The target, the Nudix hydrolase domain of zebrafish m7GpppN-mRNA hydrolase NUDT17, presents a largely nonpolar site of strands, helix and loops, edged with polar groups. A binder must fit this uneven surface without burying polar atoms that lack partners.

Target sequence: SRGVDVGVAVLLQSANQKLLLTRRASSLRSFPNVWVPPGGHVELDEKLLDAGLRELLEETGLNLSPDEICSRLLGLWESVYPPMLTIGLPKRHHIVTYILLKSSQTHLQIQASLRPDPAEVSACVWVDADLVKAVVSAVDGEKECVQIPADL

Starting minibinder, 63 residues with three helices: SSFSVSMEELQDLARLMKYDPGGNPPDGVLYIIVSVFAESMSPEERRELYRKARRFLERLRAQ

Modelled complex:
């Protein structure tokens, strides 16, 4: 039968414009060692924001109140197998909802509260615009070395 | 203080960020991250960043 898997990913943005990514623990069965935003499966009857906050807490120890953050839906990303170019044949749907969480704290203030769960997360990194630019430019051979602030 | 990262480490991070655990390699994770930073950029900077991100993803898929 057909199934729909619903996930949530949270883009936690610090007051100084950095995003938190987590590296999936090497012990995980799926996609070990992959850098992703915090997130996971949305449980039955769970609101999307609540799921995002729960996954953030479980993975990183950050306990954020909805009253302390601003949230905004960034979008939905649907993945189907096989691709939808084939009429009438999707078997599995994966929907991931991406939510921006804006904090009034700087990344260093948030960092002080991080308690990553080693069963889920092996590392955290704060990504800024310079890192993103460096990542997308690296395949072009434009740069050999890029500075990243030593935050983690 | 600052921290230097080799080109190989950047490429490894980019490969690891490429893949959404939903089974297909979606374009969306990188584009979503890029879109957050693009909101504070000029239109020209934004177009260039998206162009580079698309090219980057295309090259990773070819590998």
């Amino acid at each position: 039968s057909r199934g729909v898997d619903v996930g949530v990913a949270v883009l936690l943005q610090s007051a100084n414009q950095k995003l938190l990514l987590t590296r999936r623990a090497s012990s995980l069965r799926s996609f070990p060692n992959v850098w992703v935003p915090p997130g996971g499966h949305v449980e039955l009857d769970e609101k999307l924001l609540d799921a995002g906050l729960r996954e953030l807490l479980e993975e990183t120890g950050l306990n954020l109140s909805p009253d302390e953050i601003c949230s905004r839906l960034l979008g939905l990303w649907e993945s189907v197998y096989p691709p939808m170019l084939t009429i009438g044949l999707p078997k599995r749907h994966h929907i991931v909802t991406y939510i921006l969480l804006k904090s009034s704290q700087t990344h260093l203030q948030i960092q002080a509260s991080l308690r990553p769960d080693p069963a889920e997360v092996s590392a955290c990194v704060w990504v800024d615009a310079d890192l993103v630019k460096a990542v997308v430019s690296a395949v072009d051979g434009e740069k050999e070395c890029v500075q990243i602030p030593a935050d983690l | 203080s600052s921290f230097s990262v080799s080109m190989e480490e950047l490429q490894d991070l980019a490969r690891l960020m490429k893949y959404d655990p939903g089974g297909n390699p979606p374009d969306g994770v990188l584009y979503i991250i890029v879109s957050v930073f693009a909101e504070s950029m000029s239109p020209e900077e934004r177009r260039e960043l998206y162009r580079k991100a698309r090219r980057f993803l295309e090259r990773l898929r070819a590998q």

Every structure, and every gain, loss or lack of change described here, is computed rather than measured. Edits are always to the binder, and each variant is compared with the working design, the best so far.

## Variant 1

F3->N + L30->Q + F56->I is predicted to bind more weakly, with no reliable pose. In the starting design, F3 lies against target I148, P149 and A150, while L30 and F56 both cover target V136. Removing nonpolar surface is a plausible cause, though the three edits cannot be separated.

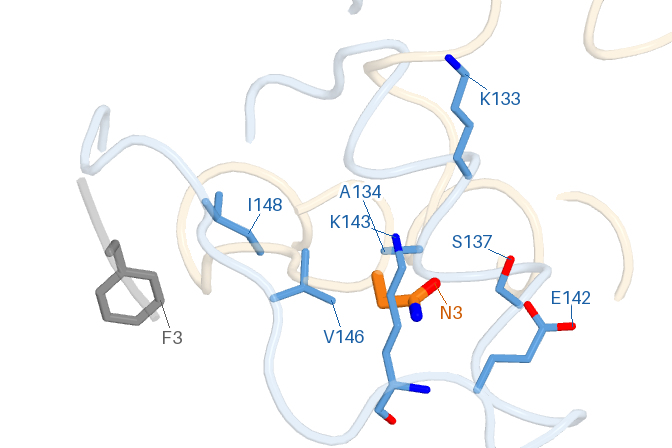
F3->N overlaid on the earlier pose near target V146 and I148, with the old side chain gray, the new one orange and target residues blue. Only one of the repeated predictions is pictured each time, with dashes for its possible hydrogen bonds; the text counts only contacts that most of the models share.

## Variant 2

S2->N + L16->R leaves predicted binding about the same. Position 2 loses its hydrogen bond to target Q147, and position 16, in helix 1, leaves target V34 and W35. The pose shifts, and new packing on target L73 and L76 may compensate. The starting design stays.

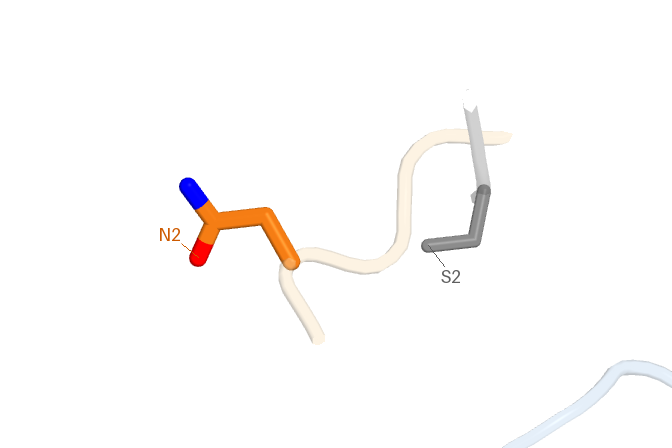
S2->N, with the old binder overlaid on the new pose and no target residue close enough to draw.

## Variant 3

L13->S + M17->A + P21->D is expected to enhance affinity and becomes the working design. L13 packed on target W35 and L131; serine stays against W35 and hydrogen-bonds to its backbone. A17 gives up target L21, while D21 trades target F31 for Y81 and a salt bridge with R92. The new polar pairings may outweigh the lost packing.

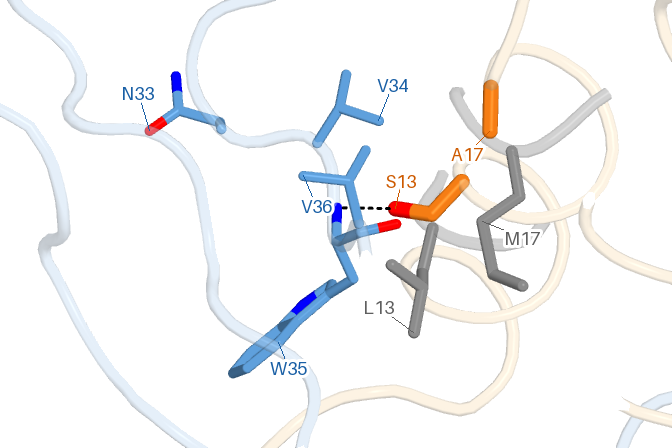
L13->S + M17->A near target V34 and W35, with the old binder overlaid on the new pose.

## Variant 4

M41->S makes predicted binding much weaker, and no dependable pose emerges. This loop methionine only grazes target K133, so its contacts do not explain the loss. It may help support the binder's own fold.

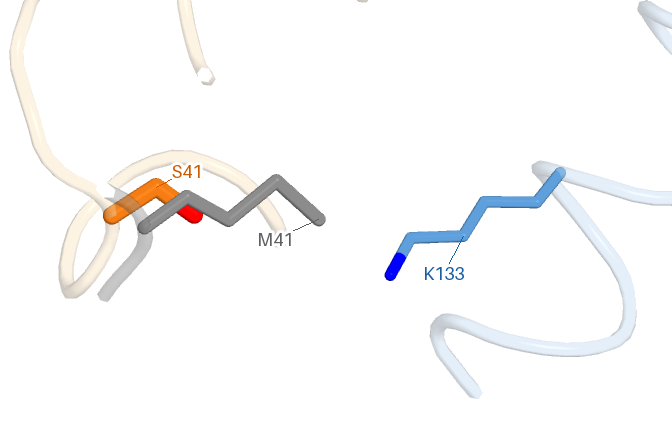
M41->S beside target K133.

## Variant 5

V5->I + M7->P + G28->V is predicted to bind more tightly and is carried forward. In a shifted pose, I5 keeps target W35 and exchanges I148 for V125. P7 retains target A134 and V135 and adds L131; proline cannot donate a backbone hydrogen bond, and the one to target E144 disappears. In helix 2, V28 reaches target W77 and Y98, where glycine made no steady contact. Any of the three could contribute.

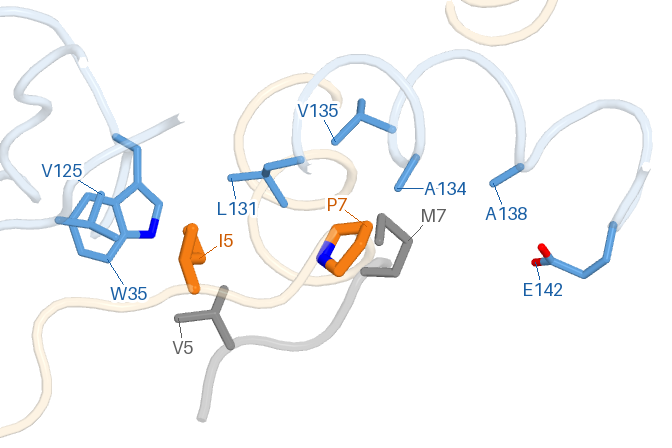
M7->P + V5->I among target W35, V125, L131, A134 and V135.

## Variant 6

N24->G + I32->A + K52->Q is expected to reduce affinity. G24 loses the hydrogen bond to target Y98, A32 keeps Y98 but falls short of target L11, and Q52 loses the hydrogen bond to target S137. The pose also moves. Each shorter side chain gives something up, so the cost may be shared.

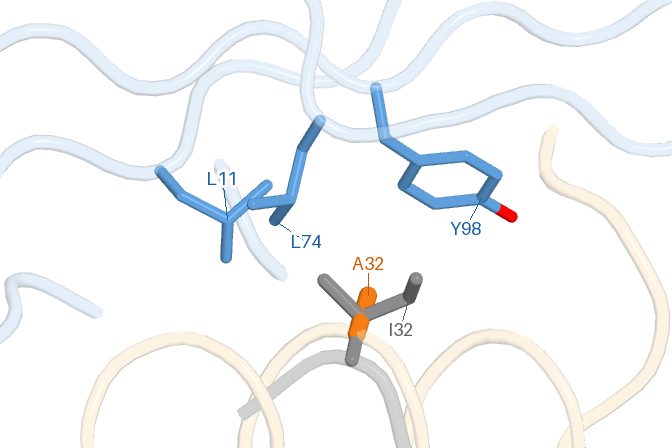
I32->A near target L11, L74 and Y98.

## Variant 7

Q11->R + F37->L is predicted to be advantageous, and both edits are kept. In helix 1, Q11 hydrogen-bonded to the backbone of target V135; arginine, longer and richer in donors, also reaches that of A134. In helix 2, leucine preserves phenylalanine's contacts, including target L19, V127 and V132. The added hydrogen bonding is a plausible but unisolated cause.

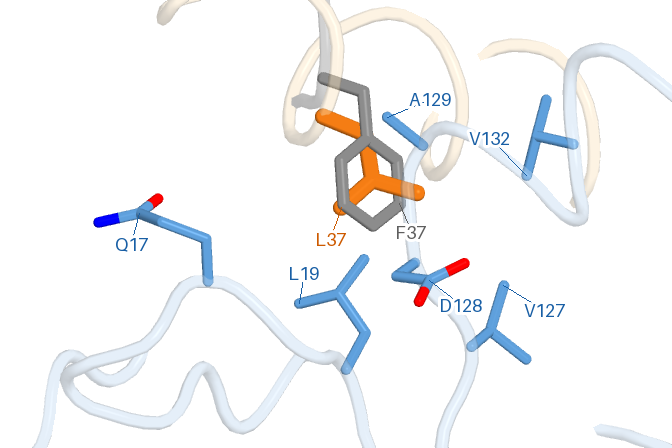
F37->L among target L19, V127, D128, A129 and V132.

## Variant 8

With R11->L + D20->I + V28->M, predicted binding is far weaker. Leucine's side chain cannot replace arginine's hydrogen bonds to target A134 and V135. I20 leaves target F31, and M28 keeps target W77 but loses Y98. The binder shifts, suggesting that added hydrophobicity cannot substitute for fit.

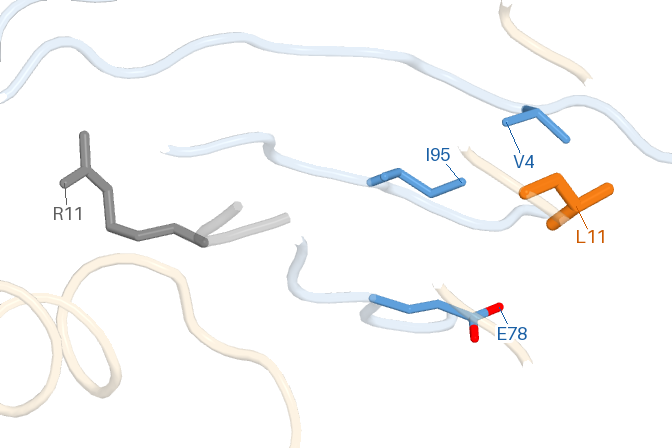
R11->L near target V4, E78 and I95, with the old binder overlaid on the new pose.

## Variant 9

F3->L + V34->K + K52->E is predicted to be severely damaging, and the pose becomes uncertain. In the working design, F3 now packs on target Q111, L114 and C124, with backbone hydrogen bonding to W126. Binder V34 brushes target V132, and K52 rests on target V136. Losing the ring, adding a charge or reversing one could each be responsible.

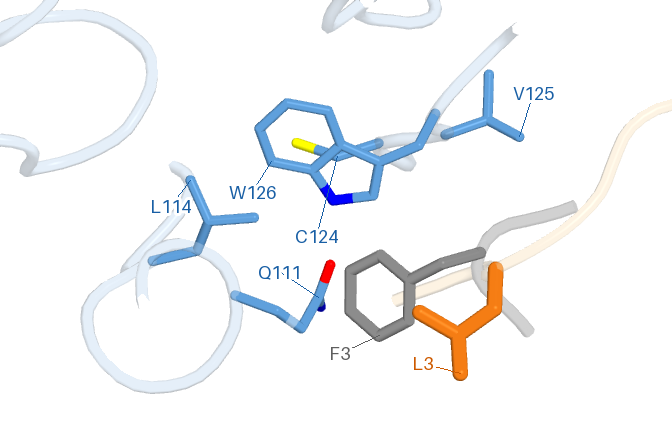
F3->L near target Q111, L114, C124 and W126.

## Variant 10

R11->G + I33->A is expected to reduce affinity sharply. Glycine removes the hydrogen bonds to target A134 and V135 and tends to destabilize helices. I33, in helix 2, covered target L19 and L21, whereas alanine scarcely reaches L19, probably leaving a gap. Both losses may matter.

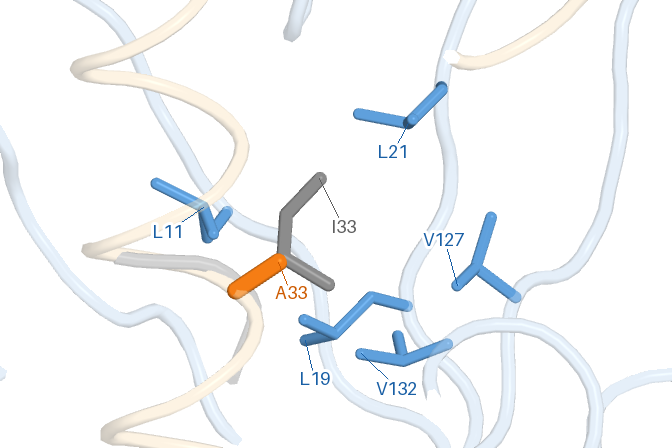
I33->A near target L11, L19 and L21.

## Variant 11

L60->V is predicted to be tolerated, with essentially no change, and is not kept. Neither residue makes steady target contact from this spot in helix 3, which probably explains the indifference, although binder F56 slips off target V136.

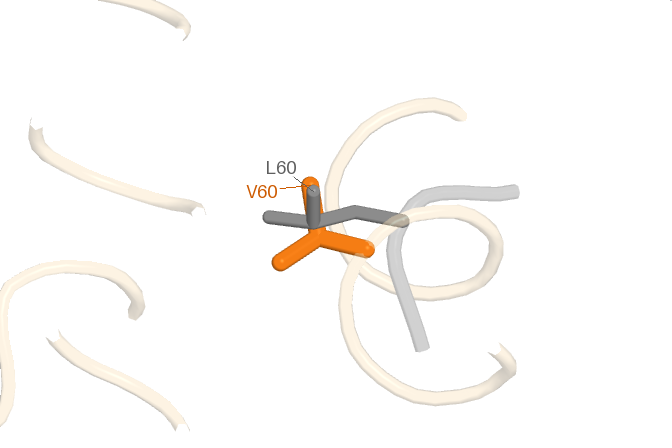
L60->V, with no target residue close enough to draw.

## Variant 12

I32->M gives stronger predicted binding and enters the working design. Isoleucine packed on target L11 and Y98; methionine keeps Y98 and exchanges L11 for L74 and G75. Its longer, flexible chain seems to suit this strand surface, consistent with the weaker prediction for the variant carrying alanine here.

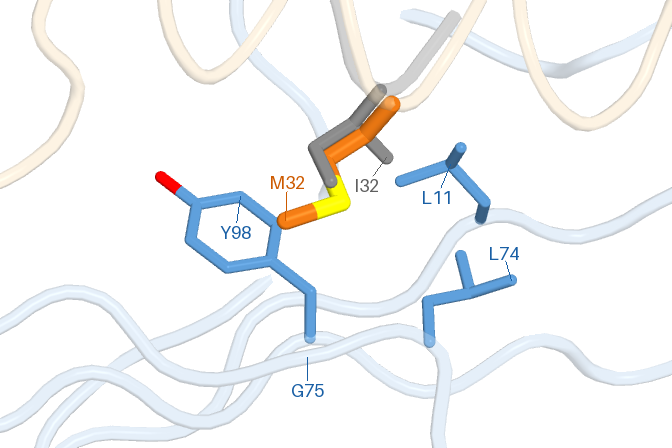
I32->M among target L11, L74, G75 and Y98.

## Variant 13

L16->Y is predicted to bind much more weakly. Tyrosine keeps leucine's contact with target V34 and adds F31, but the following binder loop loses its hold: D21 on target S79, N24 on target V36 and P25 on target W77. Since the variant with flexible arginine here was neutral, the rigid ring may be the problem.

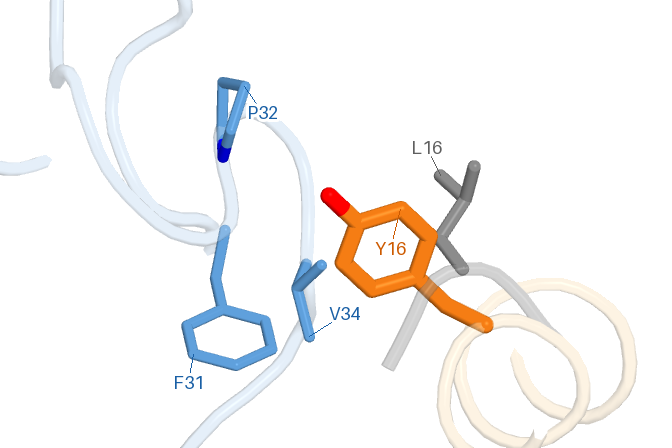
L16->Y beside target F31, P32 and V34.

## Variant 14

F3->Y + P25->L has no appreciable effect on predicted binding and is not adopted. Tyrosine reproduces phenylalanine's contacts with target Q111, L114, C124 and W126, suggesting that either ring fits. Position 25 trades target W77 for F31. The D21 and N24 contacts vanish here too, so their loss alone is unlikely to explain variant 13.

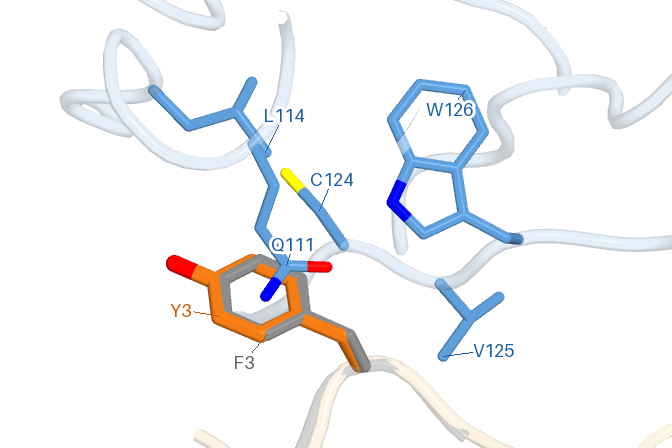
F3->Y near target Q111, L114, C124 and W126.

## Variant 15

G23->H + L30->F + Y31->L is predicted to be damaging. G23 skimmed target V96 and Y98, whereas histidine packs on target Y81 and P83. F30 adds target V135 to V136, and position 31 remains without steady contact. These gains do not explain the outcome, but binder L10 leaves target W35, and replacing a loop glycine may strain the backbone.

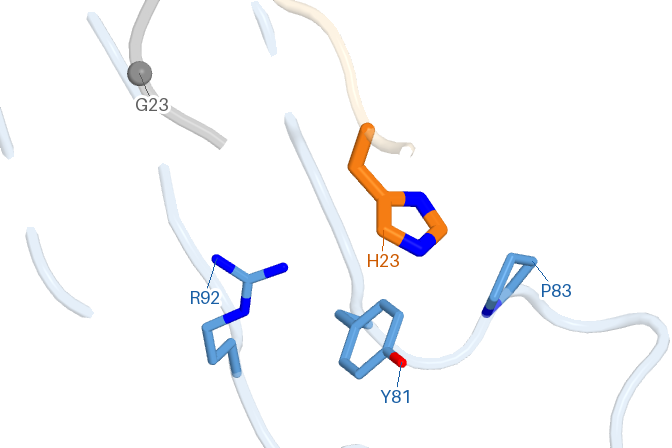
G23->H near target Y81, P83 and R92, with the old binder overlaid on the new pose.

## Variant 16

For P7->A + V36->I + E39->N, predicted binding is weaker. A7 loses target L131. In helix 2, I36 keeps target L19 and L100 but swaps L74 for L11, and neutral N39 forfeits the salt bridge with target R72. Lost packing and lost charge pairing are both plausible causes.

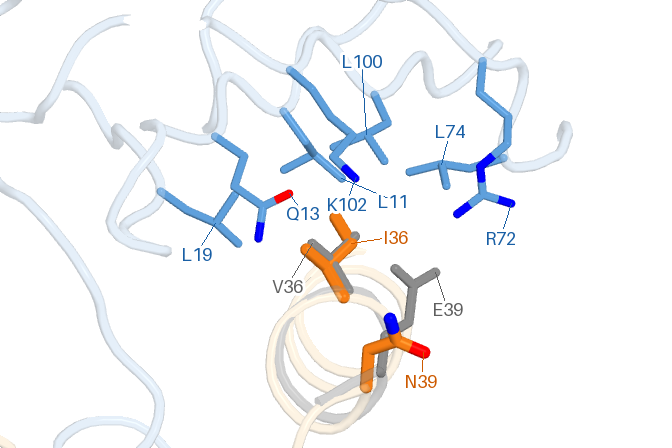
V36->I + E39->N near target L11, L19, R72, L74 and L100.

## What the target asks of a binder

The best design is variant 12, which also carries the edits of variants 3, 5 and 7. It has a confidently modelled interface and is predicted to bind far more tightly than the start.

Final sequence: SSFSISPEELRDSARLAKYDDGGNPPDVVLYMIVSVLAESMSPEERRELYRKARRFLERLRAQ

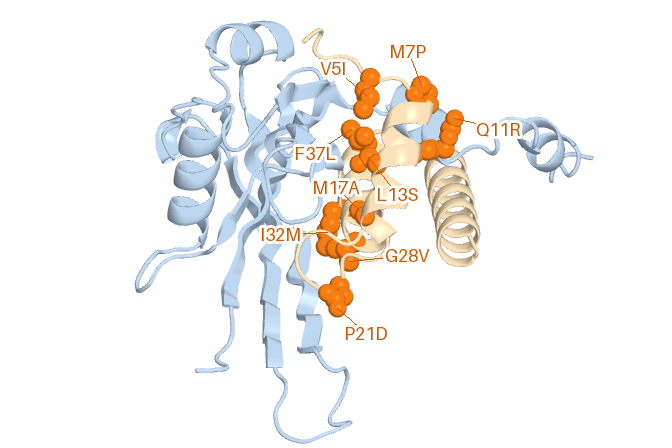
The final complex, with the target pale blue, the binder pale orange and side chains that differ from the start as orange spheres.

The predictions favor a nonpolar face on binder helix 2: V28 against target W77 and Y98, M32 against target L74, G75 and Y98, and aliphatic residues at 33, 36 and 37 around target L19. Near the binder's N-terminus, they favor an aromatic ring at 3, with I5, P7 and L10 covering target W35, V125, L131 and V135.

Polar groups appear useful where they have partners: binder R11 with the backbone of target A134 and V135, S13 with that of target W35, and E39 with target R72. Most of these preferences come from combined edits; only M32 is an isolated gain.

The clearest things to avoid are tyrosine at binder position 16 and serine at 41, each predicted to be very damaging alone. Less directly, the predictions discourage alanine at 32 or 33 and removing the hydrogen-bonding side chain at 11.